The exposed strands of this target set a mixed chemical problem. Aromatic and aliphatic side chains form a greasy patch that a binder must cover, yet arginines, histidines and a glutamate lie around it, and the strands also offer backbone groups for hydrogen bonding. A good partner has to bury the first without stranding the others. The target is a PqqD family peptide modification chaperone from Pseudomonadota, and the binder is a nanobody. All structures and all gains or losses in binding given here were computed by a structure prediction model judging each variant's interface; none was measured.

Target sequence: MAASLFSASWYRVAPLRLRLRSHAEIHRQRFRGEVWYVLQDHQTGRFHRLSPSANLMMSLMDGRRTIAAIWDLVGQKSGDDPPTQDEVISLLSQLHSSDLLQGEMPPTSMNWASAPLPPCAEIF

Starting nanobody: QVQLVESGGGLVQAGGSLRLSCAASGFTDIILVMAWYRQAPGKEREWVAAIFTLKGSTKYADSVKGRFTISRDNAKNTVYLQMNSLKPEDTAVYYCYVPSLRDYWGQGTQVTVSA

A model of the two together, with the target as the first chain:
């Protein structure tokens, strides 16, 4: 059974306007035509590998765009493999659990997954 | 089997120098960053320095900028931490760290700086 692009829980995140906190720094490494992204969390001292899609989503999170708008933009740029709404919710849940999110949101009204970002696995 | 092996720790007087080494072996995935952390007794482990292996750039915690230098042997997965102008507050166990499929930590090497 193919994974659905849409999630029944989308309404909980769709209107949120979020931003990465200032202690999150994304490092871009380009080598021989390939690009890798590493998130450095200066508060915990941890490093996380990001997929290109996760990086694009996070780079568009400016506290002004809604998550719905960002998802639409990423989908337009992702060709045949856009992130699903559940993948976006999972990314945001991991960022929230790692204390990497700020912005206009009522986080106490949402049951985030408690799992933090994986230490090295590619996110997405 | 993945291994991180630190060496080069020891006892040194304030103002002295030490060079730590970390040899990484057994990794099957690309290594994007290698880093040093330290932990003093009763304190949380803190990040010290990192090298981004593909572009070669380096980053340092404010407390060590200008005194410590991280470098890498291009032919080997070995990272070094040259520690100069050492202070008693640099006393800690120093850990090599590589984020890969999971977090990999070395066993640590003790650095003790006497007044």
């Amino acid at each position: 059974m193919a994974a659905s692009l849409f999630s029944a829980s989308w309404y909980r995140v769709a209107p949120l306007r979020l931003r990465l906190r200032s202690h999150a720094e994304i490092h871009r490494q380009r080598f021989r035509g390939e690009v890798w992204y590493v998130l450095q969390d200066h508060q915990t001292g941890r490093f996380h590998r990001l997929s290109p899609s996760a990086n694009l989503m996070m780079s568009l999170m400016d506290g002004r765009r809604t998550i719905a708008a960002i998802w639409d933009l990423v989908g337009q740029k992702s060709g045949d493999d856009p992130p699903t709404q559940d993948e976006v919710i999972s990314l945001l849940s991991q960022l929230h659990s790692s204390d990497l999110l700020q912005g206009e949101m009522p986080p106490t009204s949402m049951n985030w997954a408690s799992a933090p970002l994986p230490p090295c696995a590619e996110i997405f | 089997q993945v291994q991180l092996v630190e060496s080069g720790g020891g006892l040194v007087q304030a103002g002295g120098s030490l060079r730590l080494s970390c040899a990484a072996s057994g990794f099957t995935d690309i290594i994007l960053v290698m880093a040093w952390y330290r932990q003093a007794p009763g304190k949380e482990r803190e990040w010290v320095a990192a090298i981004f292996t593909l572009k070669g750039s380096t980053k340092y915690a404010d407390s060590v900028k200008g005194r410590f230098t991280i470098s890498r042997d291009n032919a080997k997965n070995t990272v070094y931490l040259q520690m100069n102008s050492l202070k008693p507050e640099d006393t800690a166990v120093y850990y090599c760290y590589v984020p890969s499929l999971r977090d990999y930590w070395g066993q640590g090497t003790q650095v003790t700086v006497s007044a």

Residues are numbered sequentially along each chain. In the starting model, binder F52 (CDR2) lay against target H27, Q29, V38 and F47, while L32 (CDR1) and L54 (CDR2) covered W36 and its neighbors and made backbone hydrogen bonds to Q29. At the rim, binder D29, K59 and D103 formed salt bridges with target R49, E25 and R46. This design was the first template.

The first mutant carried I30F and K59H. In the template, I30 (CDR1) rested on target W36, and K59 (CDR2) paired with E25 and touched H27. The pair was predicted to be strongly harmful. The model gave no dependable placement for either new side chain. Histidine is a weaker positive partner for E25 than lysine, which may have contributed, but the two mutations cannot be separated.

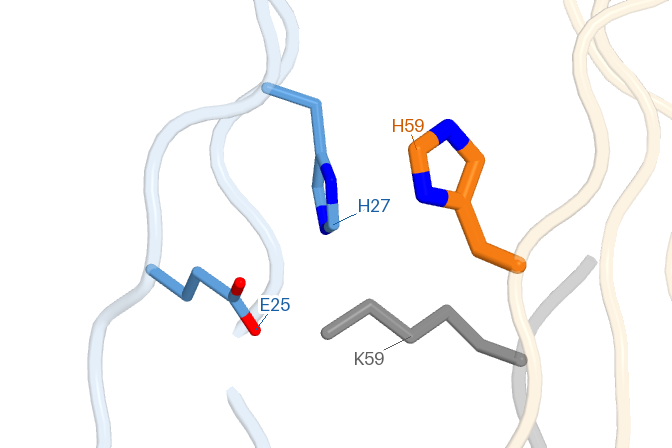
Close-up of K59H near target E25 and H27, with the old side chain in gray, the new one in orange and the target's residues in blue. In every panel, a dashed line is a polar contact in that particular model; the text goes by what most predictions agree on, which may be fewer bonds.

The next mutant combined K55T (CDR2) with L101E (CDR3). K55 touched target Q29 and hydrogen-bonded to it through its backbone; L101 made only slight contact with C120 and A121. The predicted effect was positive, and this mutant became the template. T55 kept both interactions with Q29, and E101 still grazed A121. With contacts so little changed, they do not explain the gain; a less positive binder surface facing a target rich in arginine is one possibility.

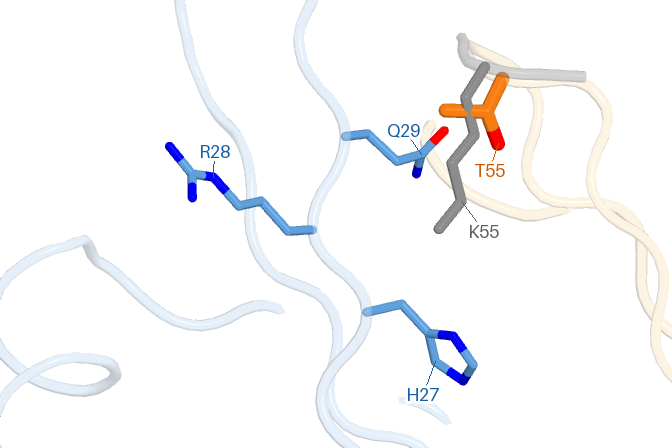
Close-up of K55T near target H27, R28 and Q29.

A50R and F52Y, both in CDR2, were then introduced together. A50 sat against target F47, and F52 covered H27, Q29, V38 and F47. This mutant underperformed the template in silico by a wide margin, and its interface could not be modelled with confidence. Arginine is far larger than alanine and charged, so it probably fits poorly against F47; the share due to F52Y is unknown.

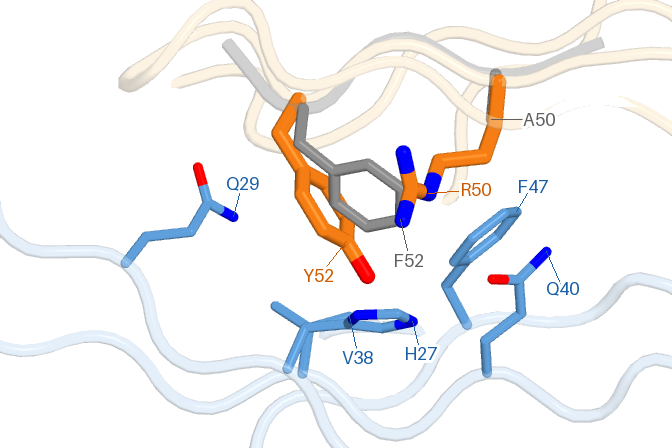
Close-up of F52Y and A50R near target H27, Q29, V38, Q40 and F47.

F52I was next paired with L54R. F52 made the contacts just described, while L54 lay on target Q29, F31 and W36 and formed a backbone hydrogen bond to Q29. The combination was predicted to be very harmful, with no reliable new contacts to read. A likely reason is the placing of a charge where leucine had met F31 and W36, along with the loss of an aromatic ring at position 52.

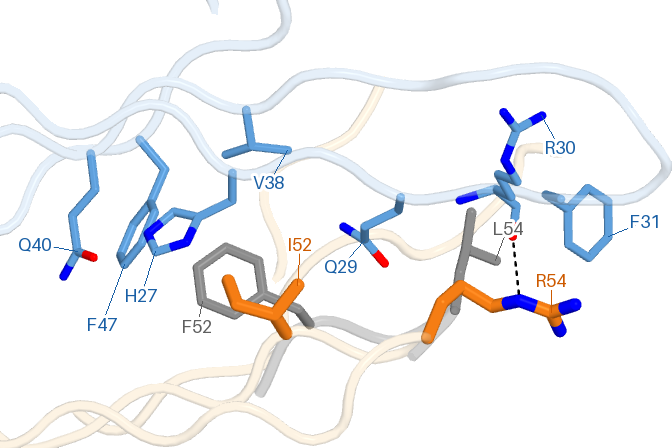
Close-up of F52I and L54R near target H27, Q29, R30, F31, V38, Q40 and F47.

Another mutant joined L32I in CDR1 to D103N in CDR3. L32 touched target W36, V38 and R49 and bonded to Q29 through its backbone; D103 held a salt bridge with R46 and touched P119. The predicted effect was strongly negative, and the new arrangement was uncertain. Asparagine has no charge to offer R46, which may account for part of the loss, though L32I was not tested apart from it.

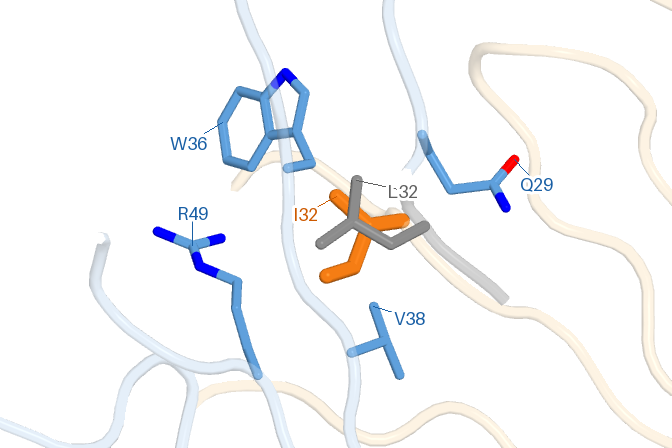
Close-up of L32I near target Q29, W36, V38 and R49.

Four mutations followed in one mutant: F52Q, L54T, S100M and R102L. F52 and L54 held their usual hydrophobic contacts, S100 (CDR3) shared backbone hydrogen bonds with target C120 and A121, and R102 only brushed P119. The mutant fell far below the template in the predictions, without a trustworthy pose. Polar glutamine and threonine probably cover the greasy patch less well, but four simultaneous changes prevent a firm assignment.

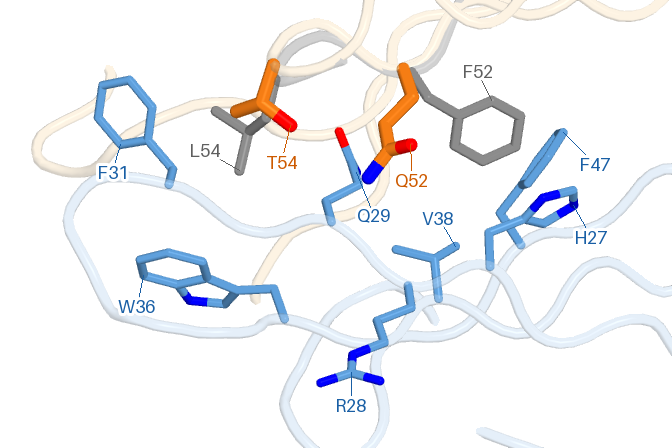
Close-up of F52Q and L54T, laid onto the earlier design's pose, near target H27, R28, Q29, F31, W36, V38 and F47.

F52N and L54P altered the same two CDR2 positions, again replacing the contacts with H27, Q29, V38 and F47 on one side and Q29, F31 and W36 on the other. This pair too was predicted to be severely harmful, and no settled contacts emerged. Asparagine is small and polar, a poor substitute for a phenylalanine ring against F47; the part played by proline remains open.

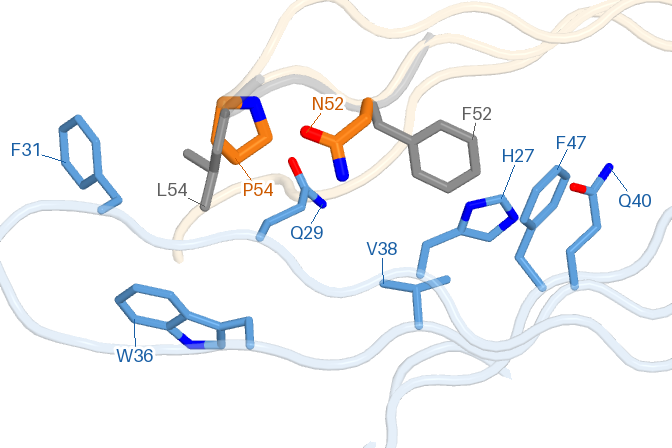
Close-up of F52N and L54P, laid onto the earlier design's pose, near target H27, Q29, F31, W36, V38, Q40 and F47.

L32Y was combined with L54M. Both leucines touched W36 and used their backbones to bond with Q29. The mutant underperformed in silico, by a clear but not extreme amount. Here the new contacts were readable: the Y32 side chain hydrogen-bonded to the backbone of target F47 and P119 and still touched V38 and R49, while M54 kept F31 and W36. Both backbone bonds to Q29 vanished, as did the salt bridges from binder D29 to R49 and K59 to E25. These losses probably outweighed the gains.

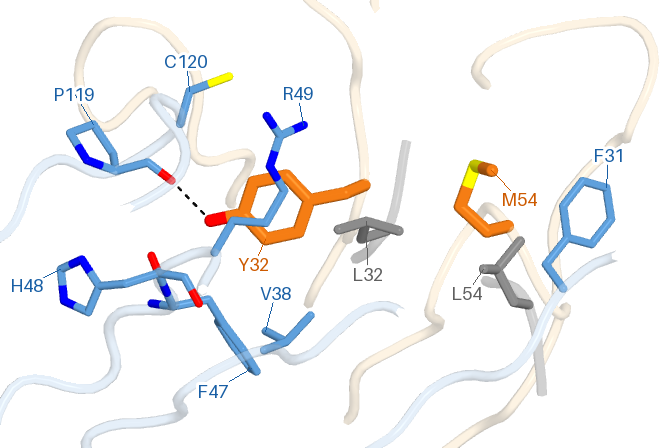
Close-up of L32Y and L54M near target F31, V38, F47, H48, R49, P119 and C120.

L54V and Y97D came next. L54 held its contacts with Q29, F31 and W36, and Y97 (CDR3) lay on target F47. The pair was predicted to be harmless, leaving performance essentially unchanged, and the template was kept. V54 retained the backbone bond to Q29 and the contact with F31 but no longer reached W36; D97 had no lasting partner. Valine's hydrophobic character may explain why position 54 tolerated it.

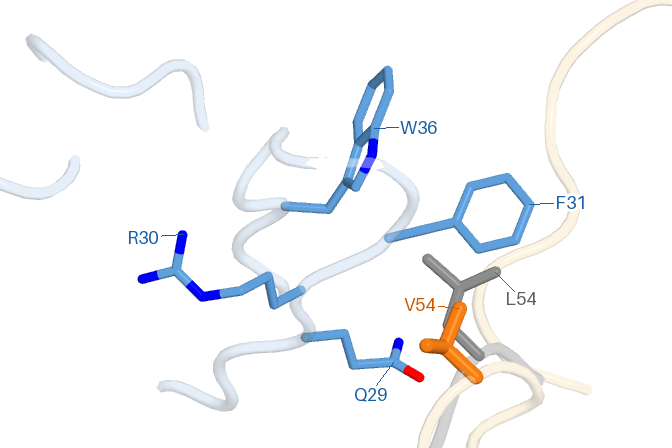
Close-up of L54V near target Q29, R30, F31 and W36.

A fourfold mutant carried F52P, T55H, Y97T and E101G. In the template, F52 covered H27, Q29, V38 and F47, T55 met Q29, Y97 met F47, and E101 made marginal contact with A121. The predicted effect was strongly negative, and the model could not place the new residues securely. Proline lacks the aromatic ring that F52 set against F47, a plausible contributor among four changes.

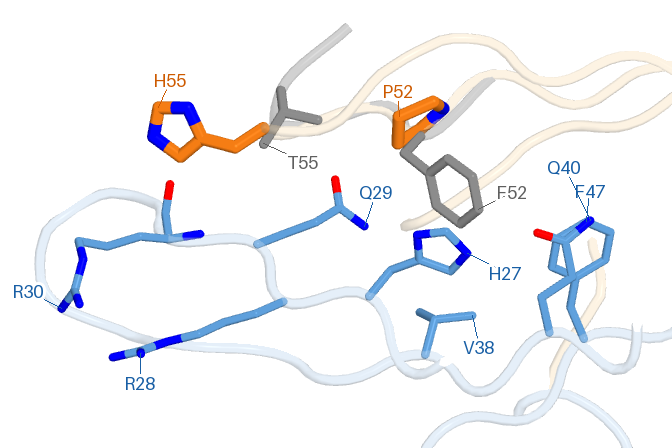
Close-up of T55H and F52P, laid onto the earlier design's pose, near target H27, R28, Q29, R30, V38, Q40 and F47.

I30P, T53P, L54G and S57T were then made together. I30 touched W36, T53 grazed Q29, L54 covered Q29, F31 and W36, and S57 had no steady partner. This mutant outperformed the template in silico by a large margin and replaced it. P30 now met both F31 and W36, binder L32 also reached F31, and G54 kept only its backbone bond to Q29. T55 lost its main contacts with Q29, and S100 its bond to C120. Perhaps P30 and L32 took over the surface that L54 had covered, but no single mutation can be credited.

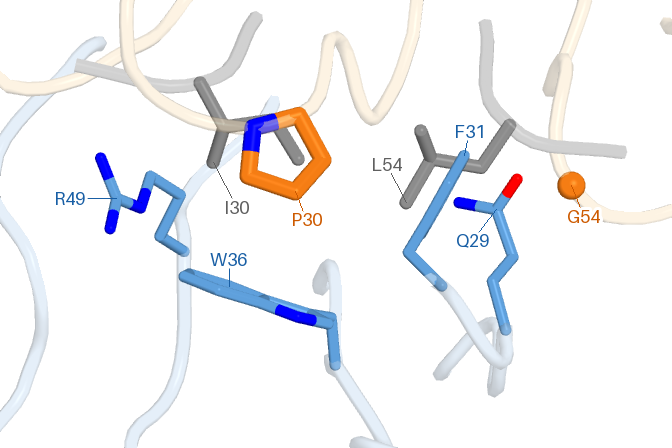
Close-up of L54G and I30P near target Q29, F31, W36 and R49.

On the new template, I31S was paired with Y97S. I31 (CDR1) made slight contact with target F31, and Y97 now only skimmed F47, P119 and C120. Even so, the pair was predicted to be very harmful, and its binding pose was unclear. Such light contacts do not explain so large a drop; the loss of two sizeable hydrophobic side chains is a tentative reason.

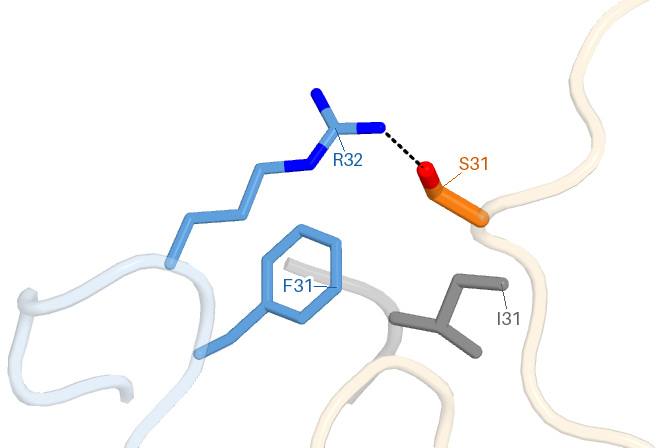
Close-up of I31S near target F31 and R32.

Another combination held I31M, L32Y, V33I and Y97V. L32 was the central residue, touching F31, W36, V38 and R49 and bonding to Q29 through its backbone; V33 lay on F47, while I31 and Y97 had only light contacts. The mutant performed far worse than the template in the predictions, with no confident new interface. Tyrosine is bulkier and more polar than leucine, which may suit this hydrophobic spot poorly, though three other changes accompanied it.

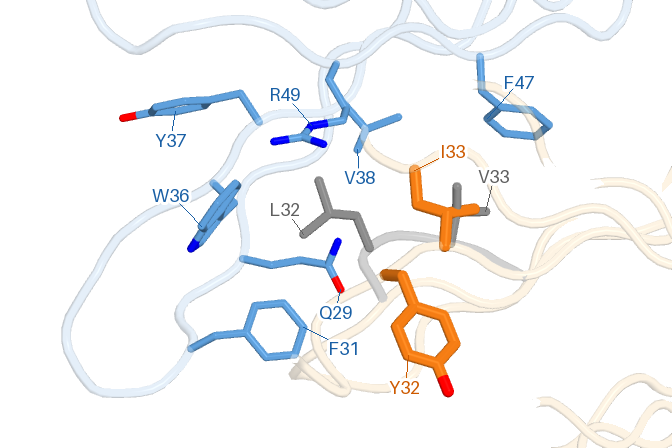
Close-up of L32Y and V33I, laid onto the earlier design's pose, near target Q29, F31, W36, Y37, V38, F47 and R49.

K59R and P99G were tested next. K59 paired with target E25 and touched H27; P99 (CDR3) made faint contact with F47 and C120. The pair was predicted to be helpful, and it became the template. R59 kept the salt bridge and added contact with H42, while binder A35, Y37 and Y97 all came to rest on F47. The salt bridge between D29 and R49 disappeared. Arginine's larger side chain, still positive, probably explains the wider reach at position 59; the role of P99G is unresolved.

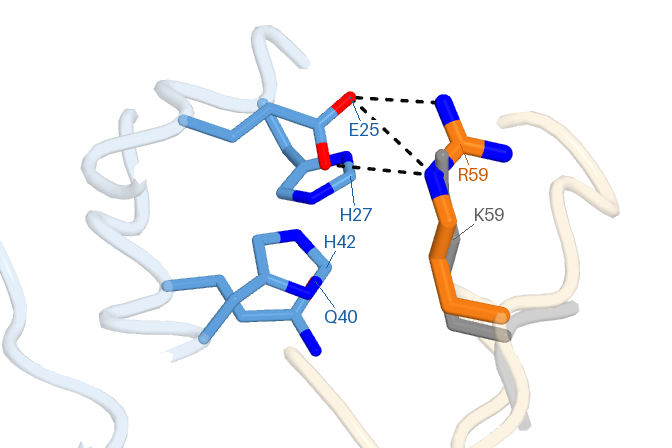
Close-up of K59R near target E25, H27, Q40 and H42.

F52L was then combined with Y97T. F52 still spanned H27, Q29, V38 and F47, and Y97 lay on F47. The predicted effect was negative, though milder than the collapses seen earlier. L52 kept H27 and Q29 but lost V38 and F47, T97 found no steady partner, and A35 and Y37 also came away from F47. Leucine is hydrophobic but has no ring, which may be why it could not hold F47.

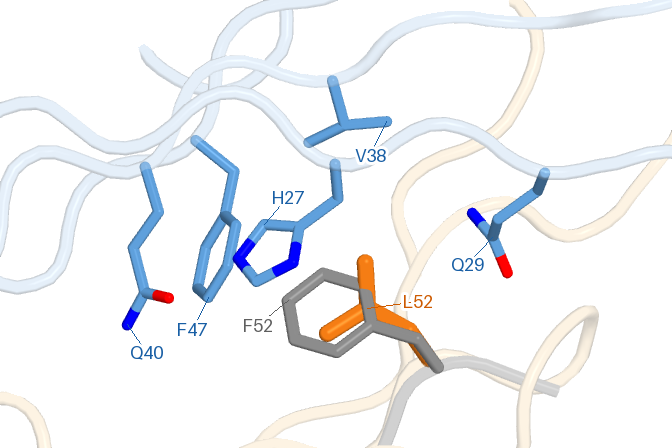
Close-up of F52L near target H27, Q29, V38, Q40 and F47.

P30L and T55S formed the next pair. P30 touched target F31 and W36, and T55 had marginal contact with R28 and Q29. The change was predicted to be neutral, so the template stood. L30 met the same two aromatic residues and S55 the same two neighbors; only the contact between R59 and H42 was lost. Both replacements resemble the originals in polarity, which fits the small effect.

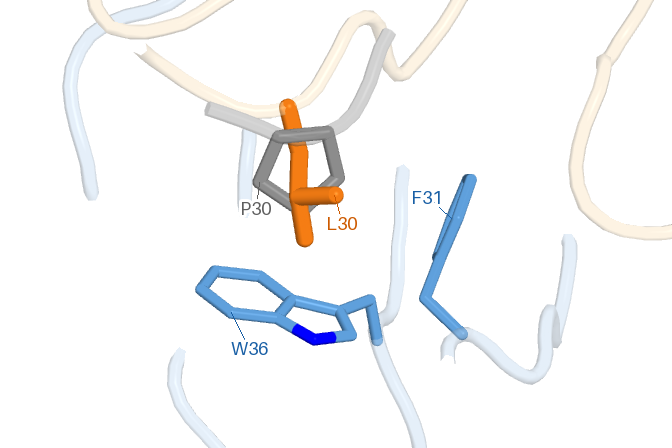
Close-up of P30L near target F31 and W36.

F52D was introduced with T55S. F52 held its four hydrophobic and polar neighbors, and T55 its slight contacts with R28 and Q29. This mutant was predicted to be severely harmful, and no reliable contacts could be assigned. A negative charge in place of an aromatic ring is the likely cause, since T55S had also been present in the neutral pair before it.

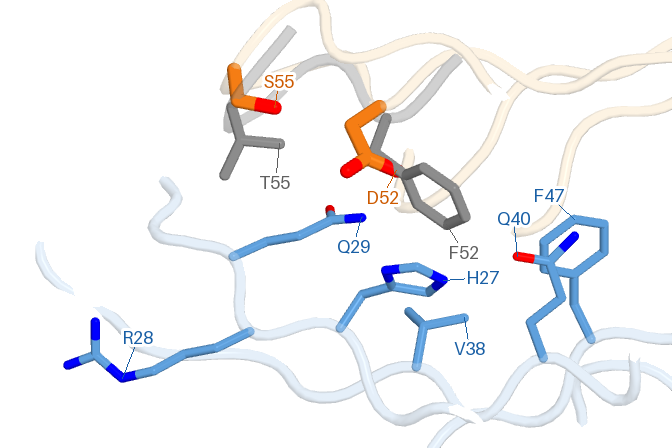
Close-up of F52D and T55S near target H27, R28, Q29, V38, Q40 and F47.

T57S and Y97W were made together. T57 (CDR2) barely reached H27, and Y97 rested on F47. Performance in silico was practically the same as the template's, which therefore remained in place. W97 stayed on F47, consistent with one aromatic residue replacing another, while S57 had no steady partner. A35 and Y37 lost F47, and D103 lost P119, without a clear predicted cost.

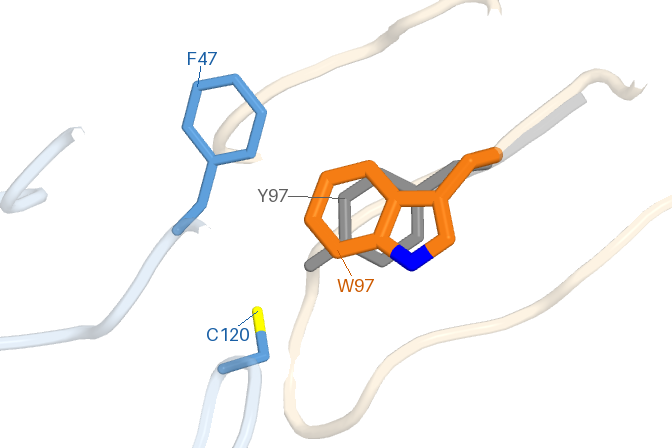
Close-up of Y97W near target F47 and C120.

The best design overall was therefore the K59R and P99G mutant, which also carried K55T, L101E, I30P, T53P, L54G and S57T. It was predicted to outperform the starting nanobody by a large margin, with a confidently modelled interface.

Final nanobody: QVQLVESGGGLVQAGGSLRLSCAASGFTDPILVMAWYRQAPGKEREWVAAIFPGTGTTRYADSVKGRFTISRDNAKNTVYLQMNSLKPEDTAVYYCYVGSERDYWGQGTQVTVSA

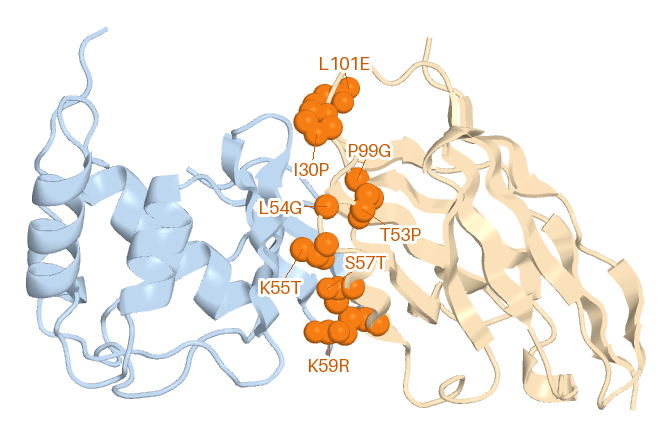
The whole final complex, with the target in pale blue, the binder in pale orange and the side chains that differ from the start shown as orange spheres.

The predictions favor a binder that covers target F47, V38, W36 and F31 with hydrophobic side chains and satisfies the charged rim. Position 52 gave the most consistent signal: phenylalanine was kept, while Y, I, Q, N, P, D and L all appeared in mutants that did worse, though always with other mutations. Position 32 favored leucine, with its backbone bond to Q29; isoleucine and tyrosine appeared only in weaker combinations. Position 30 accepted proline or leucine against F31 and W36. At position 54, valine was tolerated and glycine belonged to a much improved mutant, so a large side chain is not essential there, whereas arginine came with a severe loss. Position 59 calls for a positive side chain opposite E25, with arginine preferred over lysine, if only in company with P99G. Position 50 is best left small. Position 97 was more forgiving: aspartate and tryptophan each appeared in a neutral pair, so its contact with F47 seems useful rather than indispensable. What the predictions advise against is polar or charged groups at position 52 and bulky charge at position 50, both of which face F47.